An arginine on a strand of this Bacteroidia single-stranded DNA-binding protein offered a long, positively charged side chain at one end of the binding site. Beside it ran a strand with backbone groups free to pair, flanked by a hydrophobic patch.

The target: MLKLILSGALGNDAEVKEVGGSKVINFSVAVSMDYKDKDGKRVEKTEWVKAVMWRDQSSKIADYLKKGKKVLIEGVPESEGYQSKDGDIRSALTVKVKEVEFLN

The starting design, a 65-residue minibinder: SETIVIEVLGRPVTITRDGNEYTILVEDENGDSTPIFLFPDDDDLSDEEVARKIMRIILRRIANQ

A model of the two together, with the target as the first chain:
């Protein structure tokens, strides 16, 4: 079993695509990874995580998934490799969402 | 869909199940609530495990309010 738990803010309104009587919901979450360096100075760091879920067309969760909304998410992580437009190899962290708590 | 309302530690809690989707509303002292969504997969969690997870979520929300 592999699980990912994160909290952060949506970078954009969720994108909804209808597929065969279901909908696929995608959004990005900005996760603060701030830390203190050896001198005690705060260093700001943000990780971006892609979130995906499949829901019935009747589900209302997408109505809540708006830019800036703060969430706590639990799900199954998956890493993906892809090639950027410049030809560079990049990776992305995706979570297949099982739980969403809206914090604000 | 099925909806129940219970009281946990003096807080009204509304739980709605629609298919495999649970929506949990825990009222604060002002009567306001923000939803929690839970998507248990049919092959991963028993009814008892889902009920335990829902109670844990409720208690966590109350503790953080």
């Amino acid at each position: 079993m592999l699980k990912l738990i994160l909290s952060g803010a949506l970078g954009n309104d969720a994108e909804v695509k209808e597929v065969g009587g279901s909908k696929v919901i995608n959004f990005s979450v900005a996760v603060s990874m701030d830390y203190k360096d050896k001198d005690g100075k705060r260093v700001e760091k943000t990780e971006w995580v892609k979130a995906v879920m499949w829901r019935d067309q009747s589900s209302k969760i997408a109505d809540y998934l708006k830019k800036g909304k703060k969430v706590l998410i639990e799900g199954v992580p998956e890493s993906e490799g892809y090639q950027s437009k410049d030809g560079d190899i990049r990776s992305a962290l995706t979570v297949k969402v099982k739980e969403v708590e809206f914090l604000n | 869909s099925e909806t129940i309302v219970i009281e946990v530690l003096g807080r009204p809690v509304t739980i709605t199940r629609d298919g495999n989707e649970y929506t949990i509303l825990v009222e604060d002292e002002n009567g306001d609530s923000t939803p929690i969504f839970l998507f248990p997969d049919d092959d991963d969690l028993s009814d008892e495990e889902v009920a335990r997870k829902i109670m844990r979520i409720i208690l966590r929300r109350i503790a953080n309010q």

Every structure and every verdict on binding here came from prediction, not measurement.

The binder's fourth strand initially paired with the target's K98 to F102 stretch, while its E21 reached that arginine, R55. A script chose the mutations, applying each round to the best design so far, called the template.

## Round 1: E21Q/F37W

Binder E21 formed a salt bridge with target R55 and a hydrogen bond with S59, while binder F37 lay against the target's I61, Y64 and F102. E21Q/F37W was computed to be unfavorable. No reliable pose emerged, and either the lost charge or the bulkier ring could have been responsible.

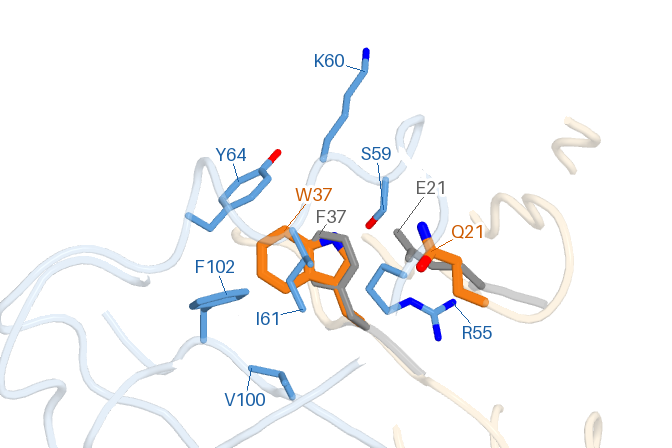
E21Q/F37W overlaid on the earlier pose, with old side chains gray, new ones orange, and target residues, including R55, Y64 and F102, blue. Each close-up shows one of several predicted models, with close polar atoms joined by dashes; a bond that most other predictions lack is treated as absent in the text.

## Round 2: T23V/V50I

Neither T23, on the binder's third strand, nor V50, in its helix, touched the target consistently. The pair was computed to be favorable and became the template. The new side chains made no steady contact either, but binder D41 gained a salt bridge to target R55, and binder E21 settled against target S59. Better internal packing may have helped.

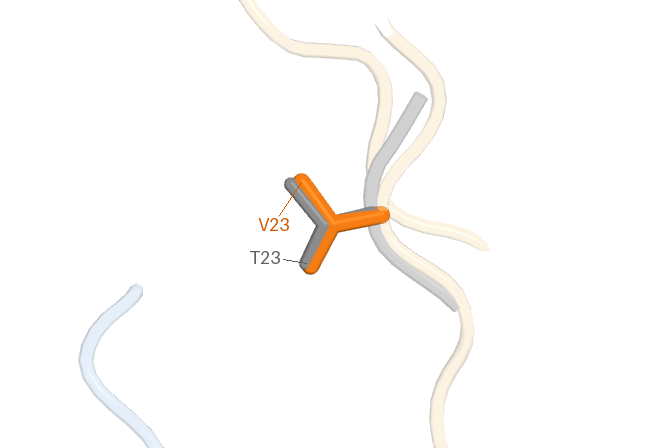
T23V, with no target residue near enough to draw.

## Round 3: E21N/F39D

Alongside another change at E21, this round replaced binder F39, which nestled among the target's M53, R55, I61, V97 and K98. The computed result was strongly unfavorable, with no dependable pose. Putting a carboxylate in that partly hydrophobic spot while removing a salt bridge could have cost twice.

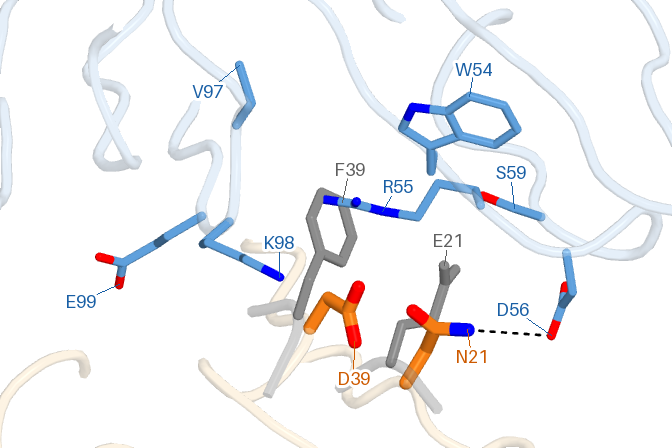
E21N/F39D near target R55, S59, V97 and K98.

## Round 4: E21L

Here binder E21, the partner of target R55 and S59, changed alone. Leucine was computed to be highly unfavorable, and the binder could not be placed with confidence. Its side chain can form neither salt bridges nor hydrogen bonds, which suggests those polar contacts mattered.

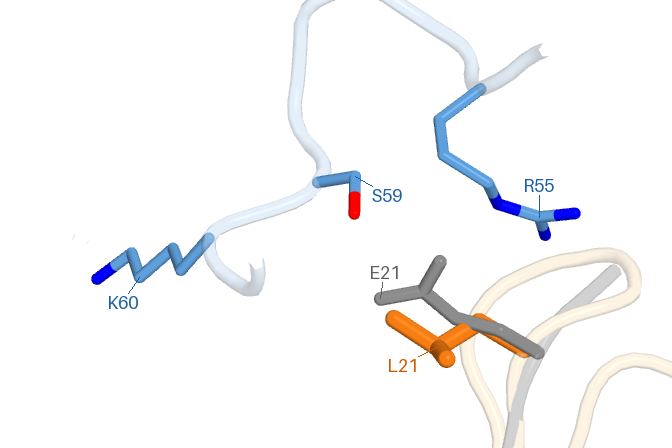
E21L overlaid on the earlier pose, beside target R55, S59 and K60.

## Round 5: L38W/D41E

Binder L38 only grazed target K98 and E99, and the binder's loop residue D41 paired with target R55. Enlarging both was computed to be very unfavorable. With no trustworthy pose, crowding by tryptophan and a misplaced carboxylate both remained possible causes.

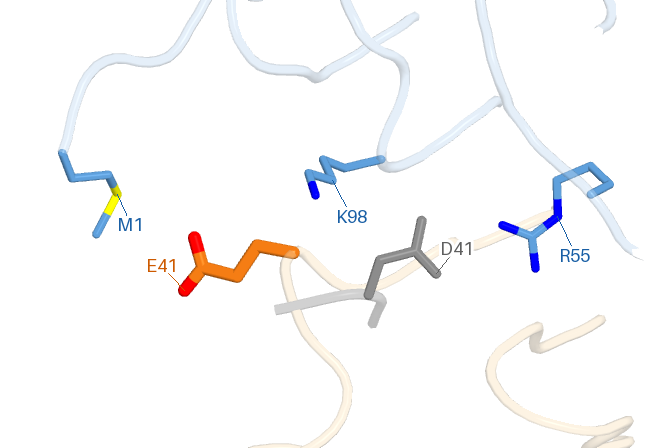
D41E overlaid on the earlier pose, near target M1, R55 and K98.

## Round 6: F39S

Serine replaced the binder ring that sat among target M53, I61 and V97. This was computed to be unfavorable and left the pose uncertain. A small polar side chain probably could not make up for the lost hydrophobic packing.

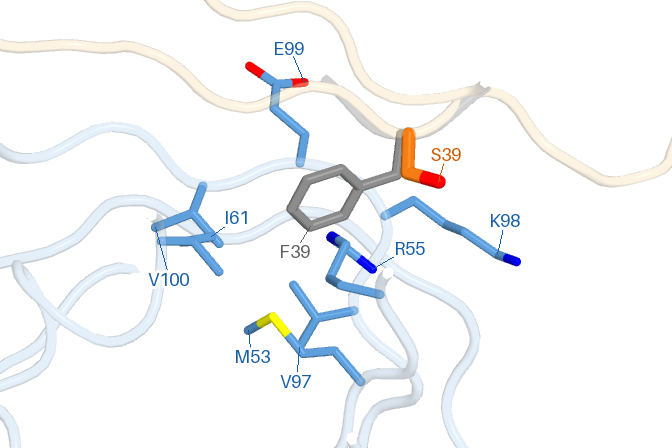
F39S among target M53, R55, I61 and V97.

## Round 7: N20L/I36E

Binder N20 hydrogen-bonded to target R55, and binder I36 rested on target E101. Together the mutations came out as strongly unfavorable in the computation, without a convincing pose. Leucine gave up a polar side chain, and the new glutamate may have been repelled by target E101.

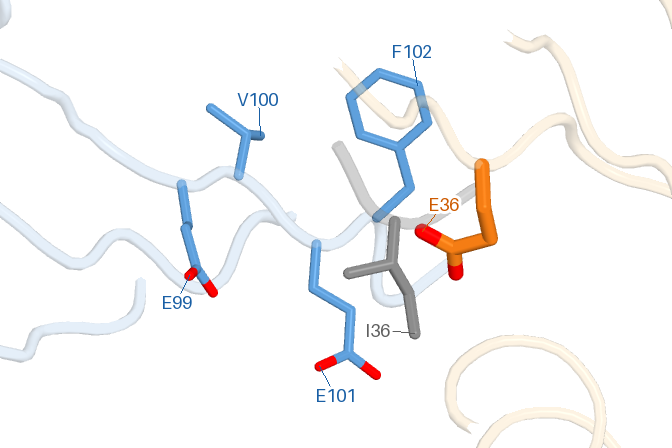
I36E beside target E99, V100, E101 and F102.

## Round 8: P40E/D44N

The binder's P40, ending the fourth strand, and D44, in the following loop, had no lasting target contacts. P40E/D44N was computed to be strongly favorable and was carried forward. E40 lay along target R55, formed a salt bridge with it, and made a backbone hydrogen bond with target K98. N44 still had no steady partner.

The pose shifted too. Binder F39 now rested on target E99, and the binder's D18, E21 and L25 gained contacts with target S58, I61 and Y64, respectively. Replacing proline supplies a backbone NH for strand pairing, so P40E is the likelier cause, although it was not tested alone.

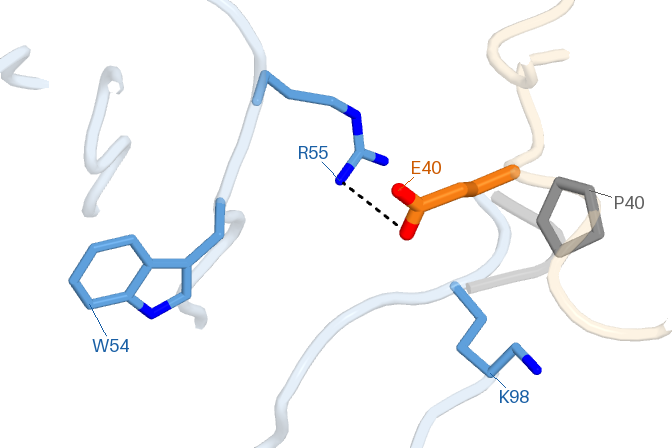
P40E beside target W54, R55 and K98.

## Round 9: F39Y/R60V

In the new template, binder F39 touched target E99, and binder R60 formed a salt bridge with target E101. Changing both was computed to be highly unfavorable. V60 lost steady contact, and the pose moved, bringing Y39 against target R55 and into backbone pairing with K98. The missing charge, the altered strand alignment or both could explain the drop.

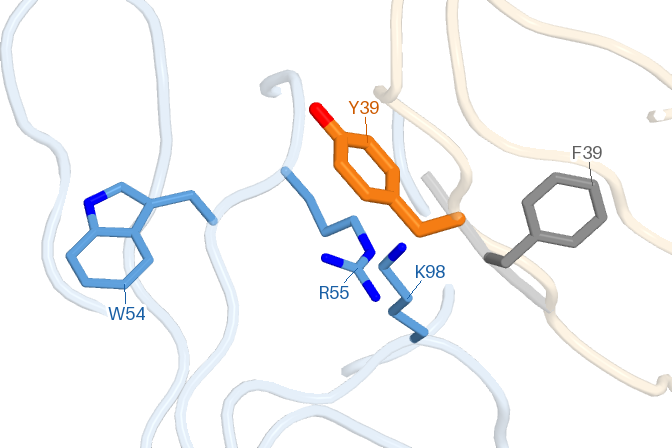
F39Y near target W54, R55 and K98, with the old binder overlaid on the new pose.

## Round 10: D18K/E21Y

Binder D18 hydrogen-bonded to target S58, while binder E21 engaged target R55, S59 and I61. The outcome was computed to be very unfavorable, and no clear pose remained. Removing two acids and adding a lysine probably made this edge a poor match for the target's arginine.

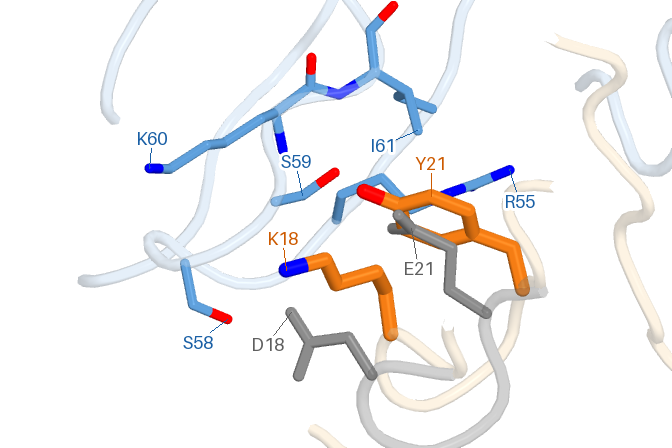
D18K/E21Y overlaid on the earlier pose, near target R55, S58 and S59.

## Round 11: E40L/R61P

Binder E40 held target R55, and binder R61 contacted target E101 and the backbone of F102. Their replacement was computed to be strongly unfavorable, leaving the placement unresolved. Neither new residue could form a salt bridge, and proline may also have distorted the helix.

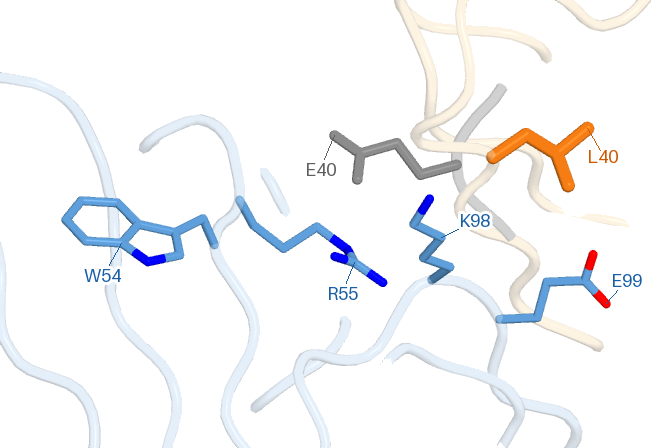
E40L near target W54, R55, K98 and E99.

## Round 12: P12T

P12 sat on the binder's second strand without a steady target contact. Threonine was computed to be favorable and joined the template. It gained no partner, so the contacts did not explain the improvement, though threonine generally suits strands better than proline does.

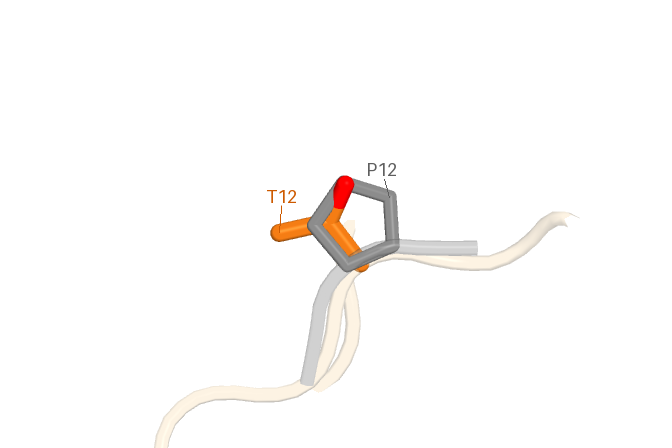
P12T, with no target residue within drawing range.

## Round 13: P35I

Another binder proline, P35, leaned on target Y64 and F102. Isoleucine here was computed to be highly unfavorable. It kept that packing and even added a backbone hydrogen bond to F102, but binder L25 lost target Y64, and binder L38 lost target I61. The branched side chain may have nudged its neighbors off the hydrophobic patch.

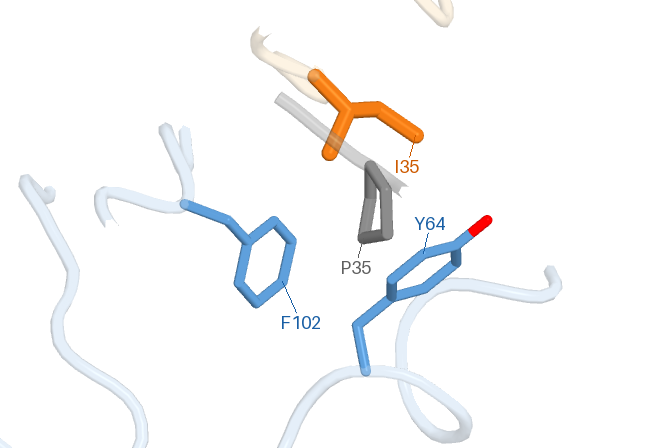
P35I against target Y64 and F102.

## Round 14: V23W

Binder V23 just brushed target I61 and Y64. The swap to tryptophan was computed to be unfavorable. W23 packed against both, but the binder's E21, L25 and L38 lost their packing on target I61, Y64 and V100, respectively. The large ring seemingly won its place at their expense.

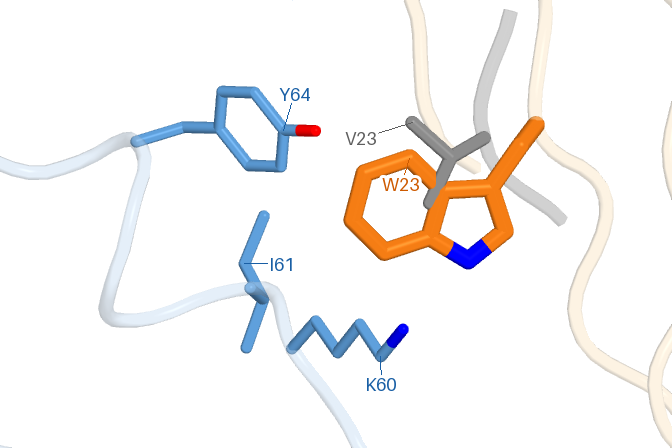
V23W beside target K60, I61 and Y64.

## Round 15: V23T/K53R

This round returned the binder's lightly engaged V23 to threonine and replaced its K53, which had a salt bridge to target E99. The computed effect was strongly unfavorable, with no reliable pose. Arginine preserved the charge, so its shape or the added polarity at position 23 may have been the problem.

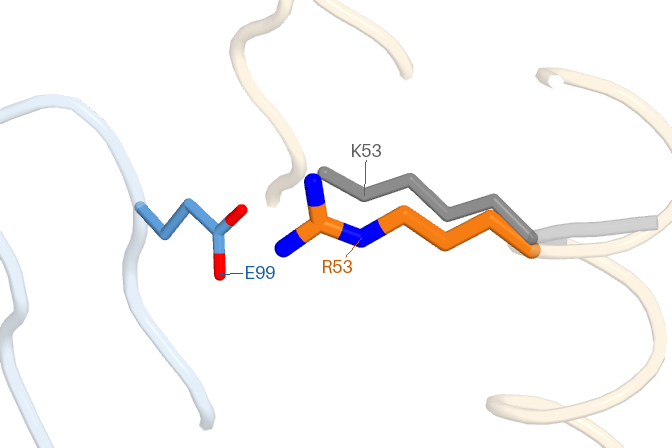
K53R overlaid on the earlier pose, near target E99.

## Round 16: E40A/K53E

Binder E40 and K53 formed salt bridges with target R55 and E99, respectively. E40A/K53E was computed to be unfavorable. The pose shifted, A40 had no steady contact, and E53 sat close to the target's acidic E74 and E99. Lost attraction and new repulsion plausibly both contributed.

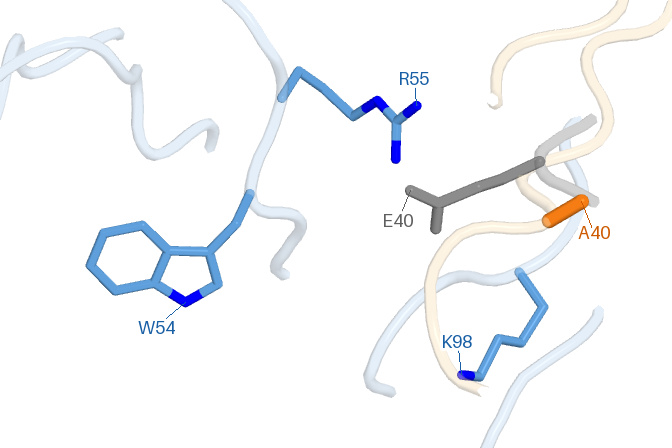
E40A near target W54, R55 and K98.

## Round 17: F39D

Binder F39, resting on target E99, became aspartate, this time alone. That was computed to be very unfavorable. D39 formed a salt bridge with target R55 and paired with the backbone of K98, but the pose moved, and binder E21, L25 and P35 lost packing on the hydrophobic patch. As in round 9, the strand apparently slipped toward its earlier alignment.

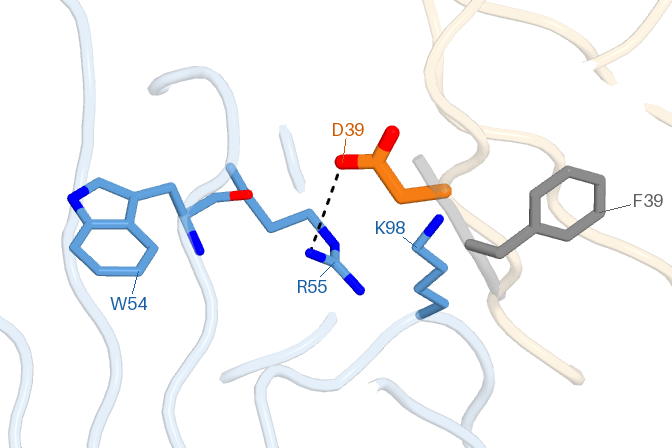
F39D near target W54, R55 and K98, with the old binder overlaid on the new pose.

## What this target wants

The best design came from round 12 and carried P12T/T23V/P40E/D44N/V50I. It was computed to be far more favorable than the start, with a confidently predicted interface.

Its sequence: SETIVIEVLGRTVTITRDGNEYVILVEDENGDSTPIFLFEDDDNLSDEEIARKIMRIILRRIANQ

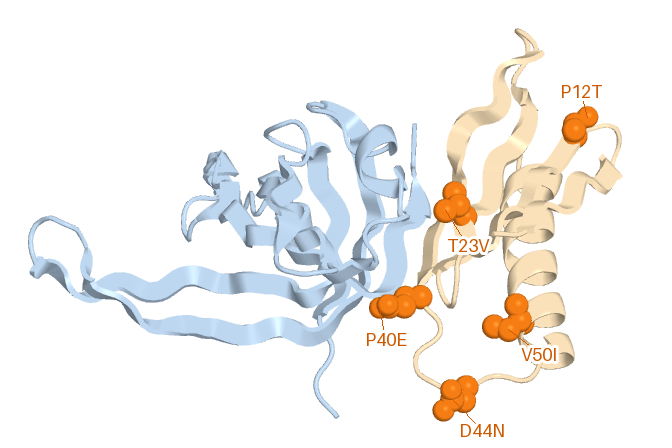
The final complex, with the target pale blue, the binder pale orange, and side chains that differ from the start as orange spheres.

The predictions favor a binder strand whose I36, L38 and E40 pair with the backbone of target F102, V100 and K98. Around it, they favor glutamates at binder positions 21 and 40 for target R55, and nonpolar side chains at 25, 35 and 38 for the target's I61, Y64 and F102 patch. Basic residues at binder positions 53, 60 and 61 complement target E99 and E101, though these were only changed alongside other mutations.

They also favor keeping the binder's T12, P35 and F39, with a modest valine at 23. They disfavor stripping away the acids near target R55, placing acids beside the target's glutamates, and adding a local contact at the cost of the surrounding packing.